Antibody Fv variants against a glutathione S-transferase domain-containing protein

The site on this glutathione S-transferase domain-containing protein mixes hydrophobic side chains with arginines and carboxylates, spread over helices, loops and a strand. The chemical problem is to cover the greasy surface without taking water from the charged groups and leaving them unpaired.

The target sequence is: MPKLPHIVHITERSLWEAAREAGTYEVSTRGRTLQEEGFIHFSTREQLPRIAALLYGDYEGPDELVVLVVDPALLGVPVRYDAMPPHGEEFPHVYGPVRVDAVVDVEPWG

The starting Fv is: VH: QVQLVQSGAEVKKPGASVKVSCKASGYTFTSFLIHWVRQAPGQGLEWMGYISPNTDGTKYNEKFKGKATMTSDTSASTAYMELSSLRSDDTAVYYCARSEILNLPLDYWGQGTTVTVSS VL: DIVMTQSPSTLSASVGDRVTITCKASQSIESLLAWYQQKPGKAPKLLISDASSLLSGVPSRFSGSGSGTEFTLTISSLQPDDFATYFCQQALQYPITFGQGTKLEIK

HC and LC denote the antibody's heavy and light chains, and numbering is sequential along each chain. All the structures and outcomes here come from computational predictions assessed at the interface, and none has been measured. The starting Fv is the initial running best, and it has no reliable predicted placement on the target.

Trial 1, HC N54K + N103L, is computed to be unfavorable. One amide becomes a cation in CDR-H2 and another a hydrocarbon in CDR-H3. Neither the start nor the variant docks convincingly, so no contacts explain the result, and the start is kept.

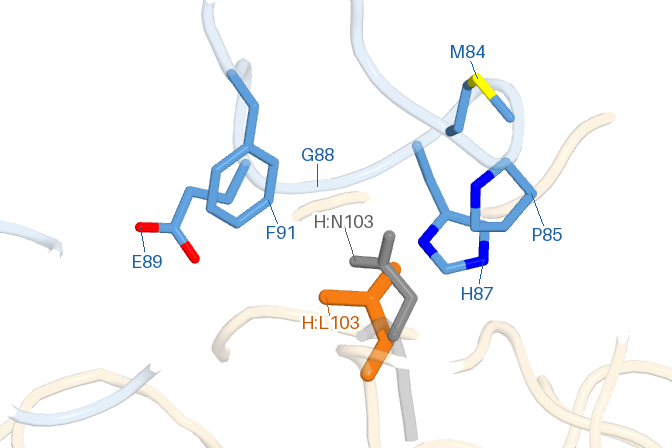
HC N103L is shown with the old side chain in gray, the new one in orange and target residues, including Met84, Glu89 and Phe91, in blue. Throughout, dashed lines are the polar contacts of just the one model drawn; the text counts only contacts that most of the models share.

In trial 2, HC N103E + LC L55I is also computed to be unfavorable. It adds a negative charge to CDR-H3 and moves a side-chain branch in CDR-L2. The pose stays uncertain, and the two effects cannot be separated.

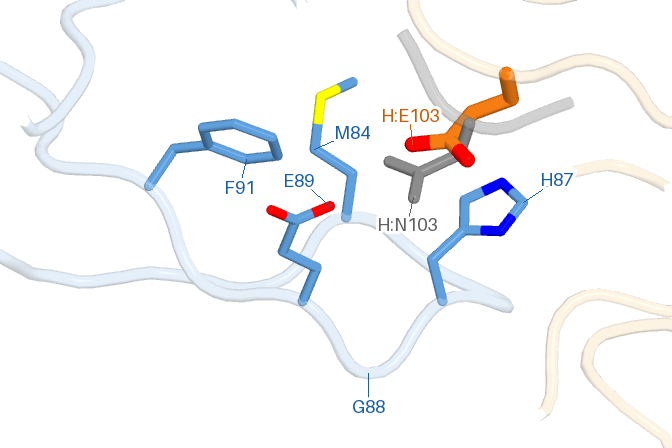
HC N103E is shown with target Met84, His87, Glu89 and Phe91.

Trial 3 makes LC Y94R, which is computed to be unfavorable. A flexible cation replaces an aromatic ring in CDR-L3, and the Fv still has no settled position.

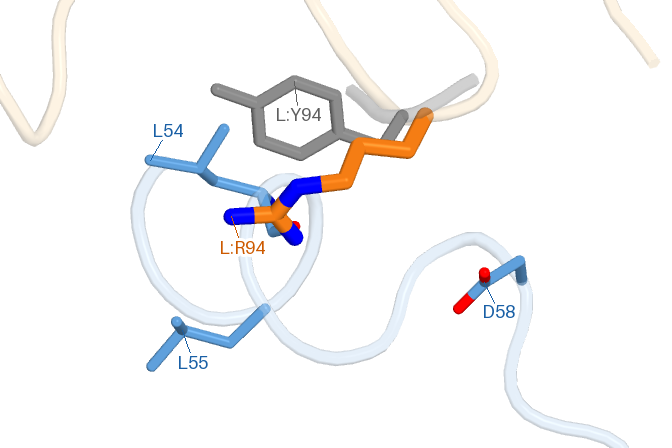
LC Y94R is shown near target Leu54, Leu55 and Asp58, with the old binder laid onto the new pose.

HC L102D, in trial 4, is computed to be unfavorable. A carboxylate in CDR-H3 would cost more to bury than leucine, though the placement is too doubtful to show whether that happens.

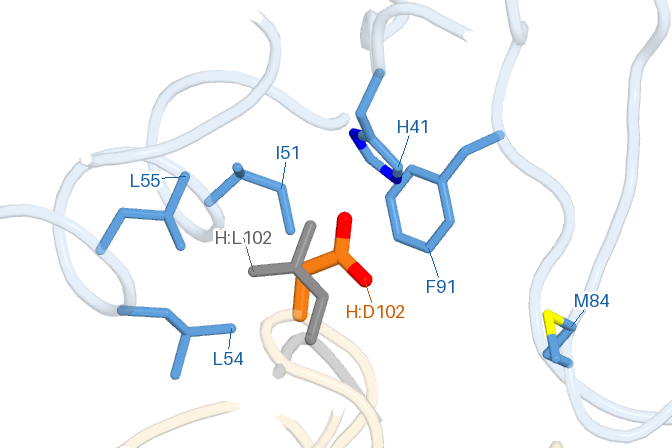
HC L102D is shown with target His41, Ile51, Leu54, Leu55 and Phe91.

Trial 5 combines HC I101L + L102V and is computed to be unfavorable. Both CDR-H3 residues stay aliphatic while their shapes change, and no dependable interface emerges.

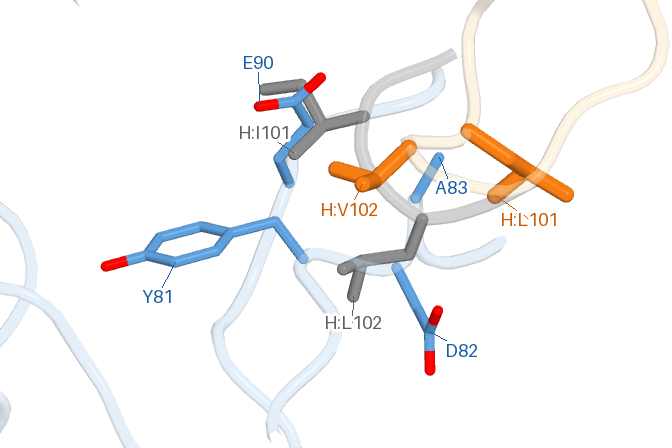
HC I101L + L102V is shown near target Tyr81, Asp82, Ala83 and Glu90, with the old binder laid onto the new pose.

In trial 6, LC A91F is computed to be unfavorable. It puts a bulky ring on a small CDR-L3 side chain, but without a credible pose, crowding is only a guess.

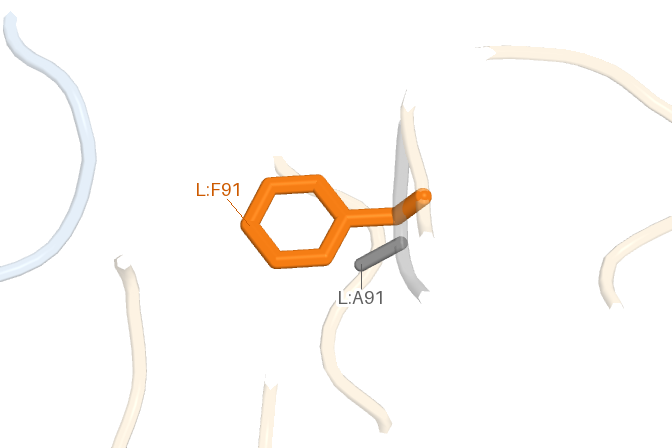
LC A91F is shown, with no target residue close enough to draw.

Trial 7, LC Y94F, is computed to be unfavorable. Only the hydroxyl is removed, and the docking remains too ambiguous to assign it a partner.

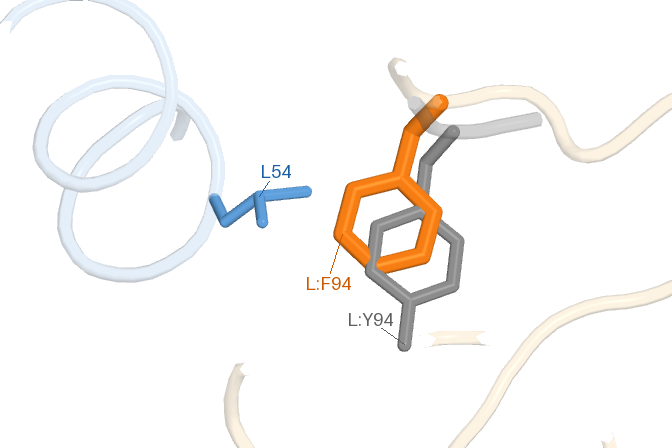
LC Y94F is shown with target Leu54.

For trial 8 the mutation is HC L104M, computed to be unfavorable. A more flexible thioether replaces the branched CDR-H3 side chain and leaves the placement unresolved.

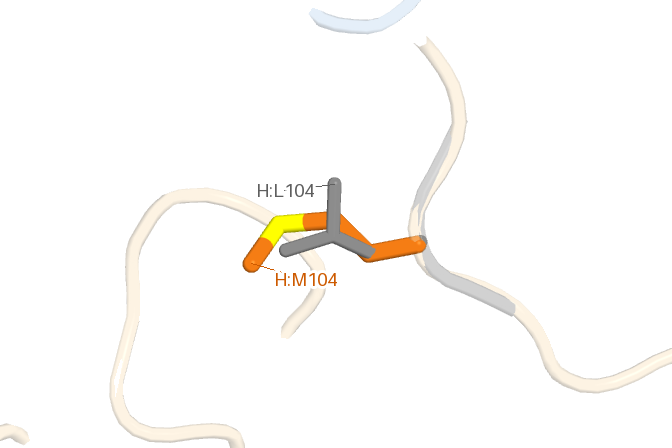
HC L104M is shown with the old binder laid onto the new pose and no target residue close enough to draw.

LC Y94L, trial 9, is likewise computed to be unfavorable, again with no firm pose. Tyrosine thus ranks above a cation, a plain ring and an aliphatic chain here. The start remains the running best.

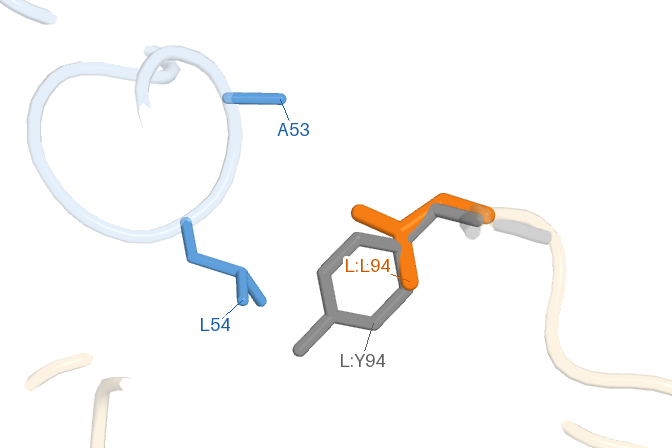
LC Y94L is shown near target Ala53 and Leu54, with the old binder laid onto the new pose.

Trial 10 makes HC G57R, which is computed to be favorable and is carried forward. The Fv now takes a defined position, with this CDR-H2 arginine lying against Arg30 in a target loop. Two nearby cations look awkward, but guanidinium groups can stack while their edges stay solvated. That packing may help, as may the stiffer backbone that comes from replacing glycine.

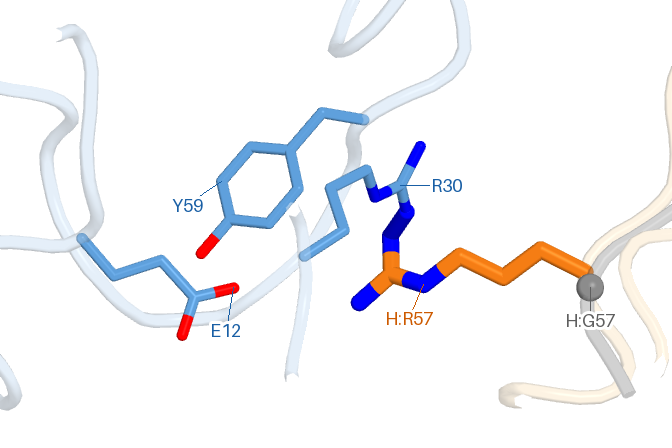
HC G57R is shown with target Glu12, Arg30 and Tyr59.

In trial 11, HC S31Y + R57F is computed to be strongly unfavorable and is dropped. In the running best, HC Ser31 of CDR-H1 grazes target Arg32 and Glu37, and HC Arg57 rests on target Arg30. With two aromatic rings in their place, the defined pose is lost. Either ring could be a poor match for this charged patch.

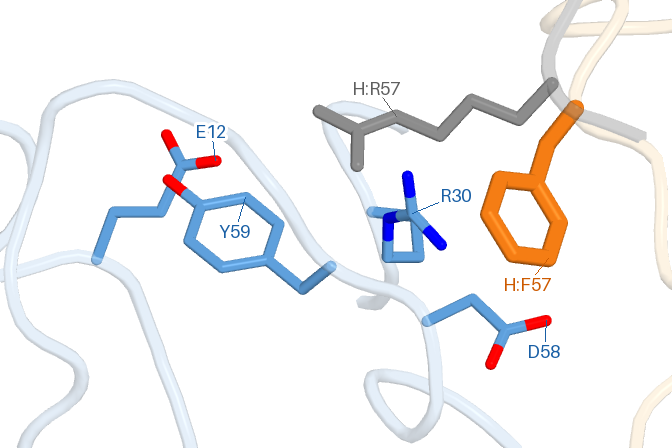
HC R57F is shown with target Glu12, Arg30, Asp58 and Tyr59.

Trial 12, HC L104K + LC A91R, is also computed to be strongly unfavorable. Beforehand, HC Leu104 lies against target Leu54 and LC Ala91 just reaches target Arg50. Afterward the Fv cannot be placed reliably. Long cations plausibly suit neither a hydrophobic contact nor a spot next to an arginine, though their shares of the damage are unknown. The running best is unchanged.

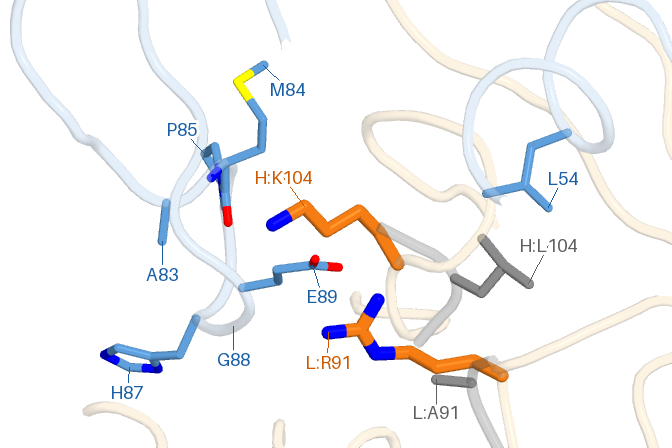
HC L104K + LC A91R is laid onto the earlier design's pose, near target residues including Leu54, Met84 and Glu89.

LC L32Y, in trial 13, is computed to be favorable and joins the running best. The CDR-L1 leucine only brushes target Arg50 and Glu89, whereas tyrosine packs against both and hydrogen bonds to Glu89. Its longer reach and polar tip seem to suit these charged neighbors. Hydrogen bonds also appear from HC Asn54 to the backbone of target Gly31, and between the LC Ala91 backbone and target Arg50.

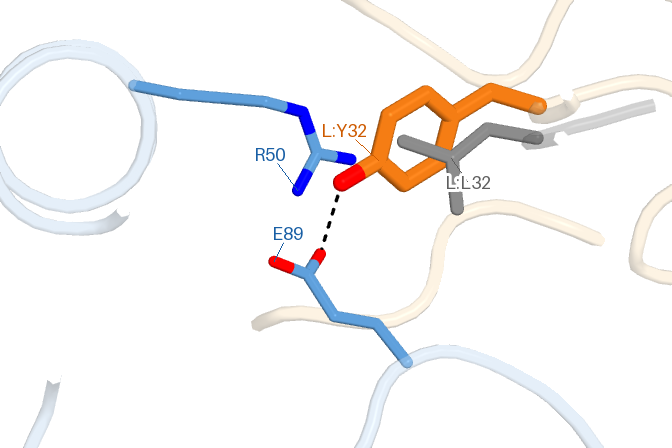
LC L32Y is shown with target Arg50 and Glu89.

Trial 14 combines HC S52D + N54K, and the pair is computed to be favorable and kept. In CDR-H2, Ser52 has no consistent partner, while Asp52 forms a salt bridge with target Arg32. HC Lys54 gives up the asparagine's bond to target Gly31, lies along Arg32 and pairs with Glu36 on a target helix.

Elsewhere, HC Ile101 gains packing against target Arg32, and HC Leu102 against target Phe91. HC Ser31 loses a hydrogen bond to target Arg32, and HC Asn103 shifts its bonding from the backbone of target Met84 and Pro85 to that of Glu89. Charge complementarity is the likely benefit. N54K is also part of the unfavorable trial 1, so its value may depend on context, and neither trial isolates it.

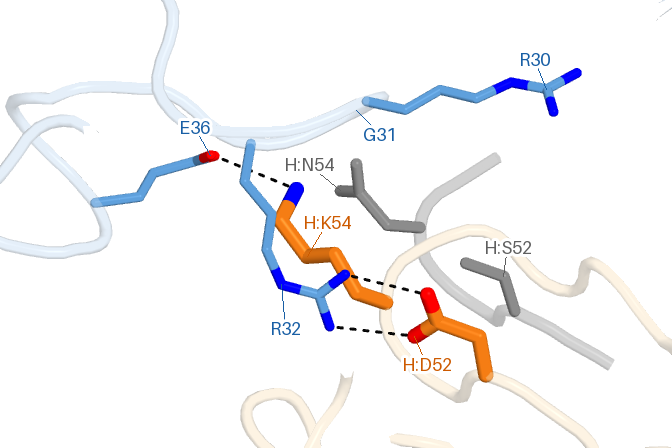
HC S52D + N54K is shown with target Arg30, Gly31, Arg32 and Glu36.

In trial 15, HC E100G + LC L92R is computed to be favorable and gives the new running best. HC Glu100 in CDR-H3 packs against target Met84, while glycine only skims Met84 and Pro85. LC Arg92 in CDR-L3 keeps the leucine's packing and backbone hydrogen bond with target Arg50, but brings a like charge close. HC Asp107 gains contact with target His87, and HC Leu104 eases off target Leu54. These contacts do not readily explain the gain, although removing a carboxylate from a nonpolar contact might contribute.

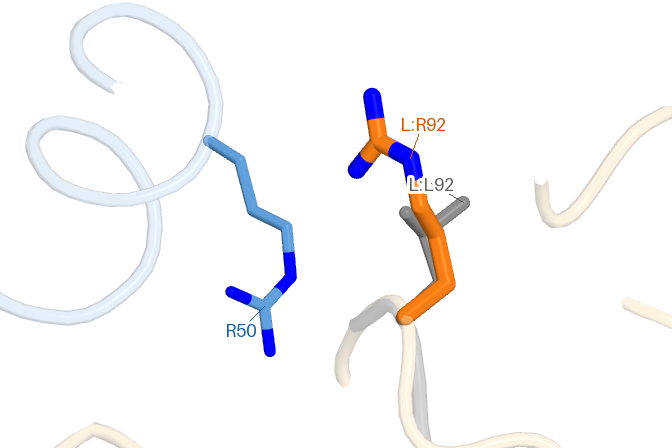
LC L92R is shown with target Arg50.

Trial 16, LC Y32K + D50N, is computed to be roughly neutral, so the running best stays. LC Lys32 still packs against target Arg50 and Glu89, and trades the hydrogen bond to Glu89 for a salt bridge while placing its charge near Arg50. In CDR-L2, Asn50 loses the aspartate's faint contact with target Gly88 and Glu89. HC Leu104 regains its packing against target Leu54. The gains and costs may simply cancel.

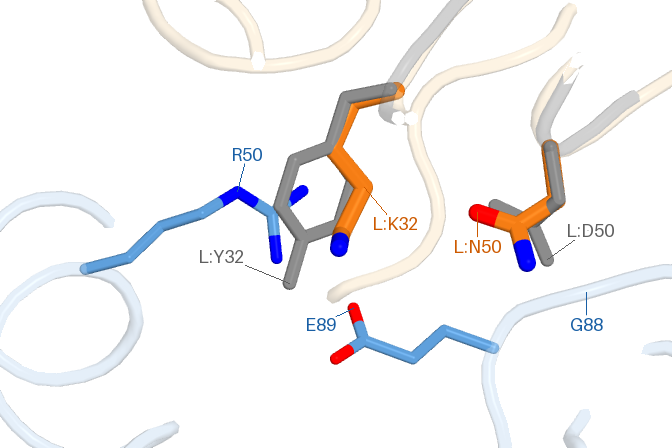
LC Y32K + D50N is shown with target Arg50, Gly88 and Glu89.

HC L104Q, in trial 17, is computed to be strongly unfavorable and is not kept. The leucine only lightly touches target Arg50 and Leu54, and glutamine makes no lasting contact. So small a loss hardly explains so large a penalty. With methionine also unfavorable, leucine's branched, nonpolar shape may be supporting CDR-H3 itself.

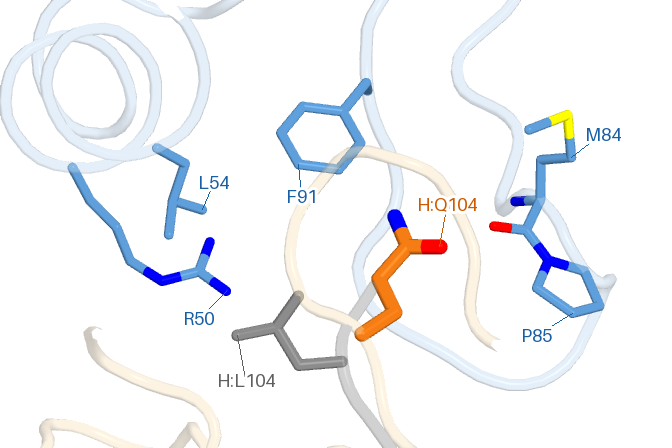
HC L104Q is shown with target Arg50, Leu54, Met84, Pro85 and Phe91.

The best design overall is that of trial 15, carrying HC S52D + N54K + G57R + E100G and LC L32Y + L92R. It ranks far above the start, and its interface is predicted with confidence.

Its sequence is: VH: QVQLVQSGAEVKKPGASVKVSCKASGYTFTSFLIHWVRQAPGQGLEWMGYIDPKTDRTKYNEKFKGKATMTSDTSASTAYMELSSLRSDDTAVYYCARSGILNLPLDYWGQGTTVTVSS VL: DIVMTQSPSTLSASVGDRVTITCKASQSIESYLAWYQQKPGKAPKLLISDASSLLSGVPSRFSGSGSGTEFTLTISSLQPDDFATYFCQQARQYPITFGQGTKLEIK

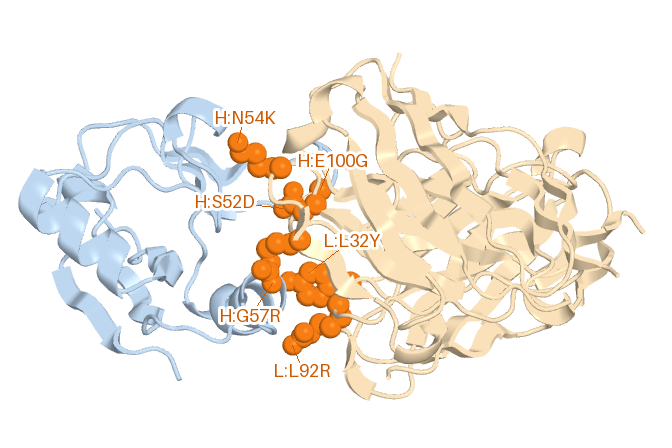
The whole final complex is shown with the target in pale blue, the binder in pale orange and the side chains that differ from the start as orange spheres.

The predictions favor a hydrophobic center surrounded by well-placed polar groups. HC Leu102 supplies that center against target His41, Ile51, Leu54, Leu55 and Phe91, with LC Tyr94 also covering target Leu54. CDR-H2 does best with charges: Asp52 for target Arg32, Lys54 for target Glu36, and Arg57, which lies on target Arg30 and in the final model pairs with target Asp58.

LC position 32 favors a long side chain with a polar tip for target Glu89, while the backbones of LC Ala91 and Arg92 hold target Arg50. HC Asn103 and the framework residue LC Ser49 hydrogen bond to the target backbone at Glu89 and His87, respectively, and HC Asp107 and LC Leu55 pack against that histidine.

The predictions argue against a carboxylate at HC 102, a bulky residue at LC 91, and replacing HC Leu104 or LC Tyr94, though much of that evidence comes from variants without a settled pose. Aromatic rings at HC 31 and 57 together are also disfavored. A nearby like charge need not rule out a side chain that can pack well against the target.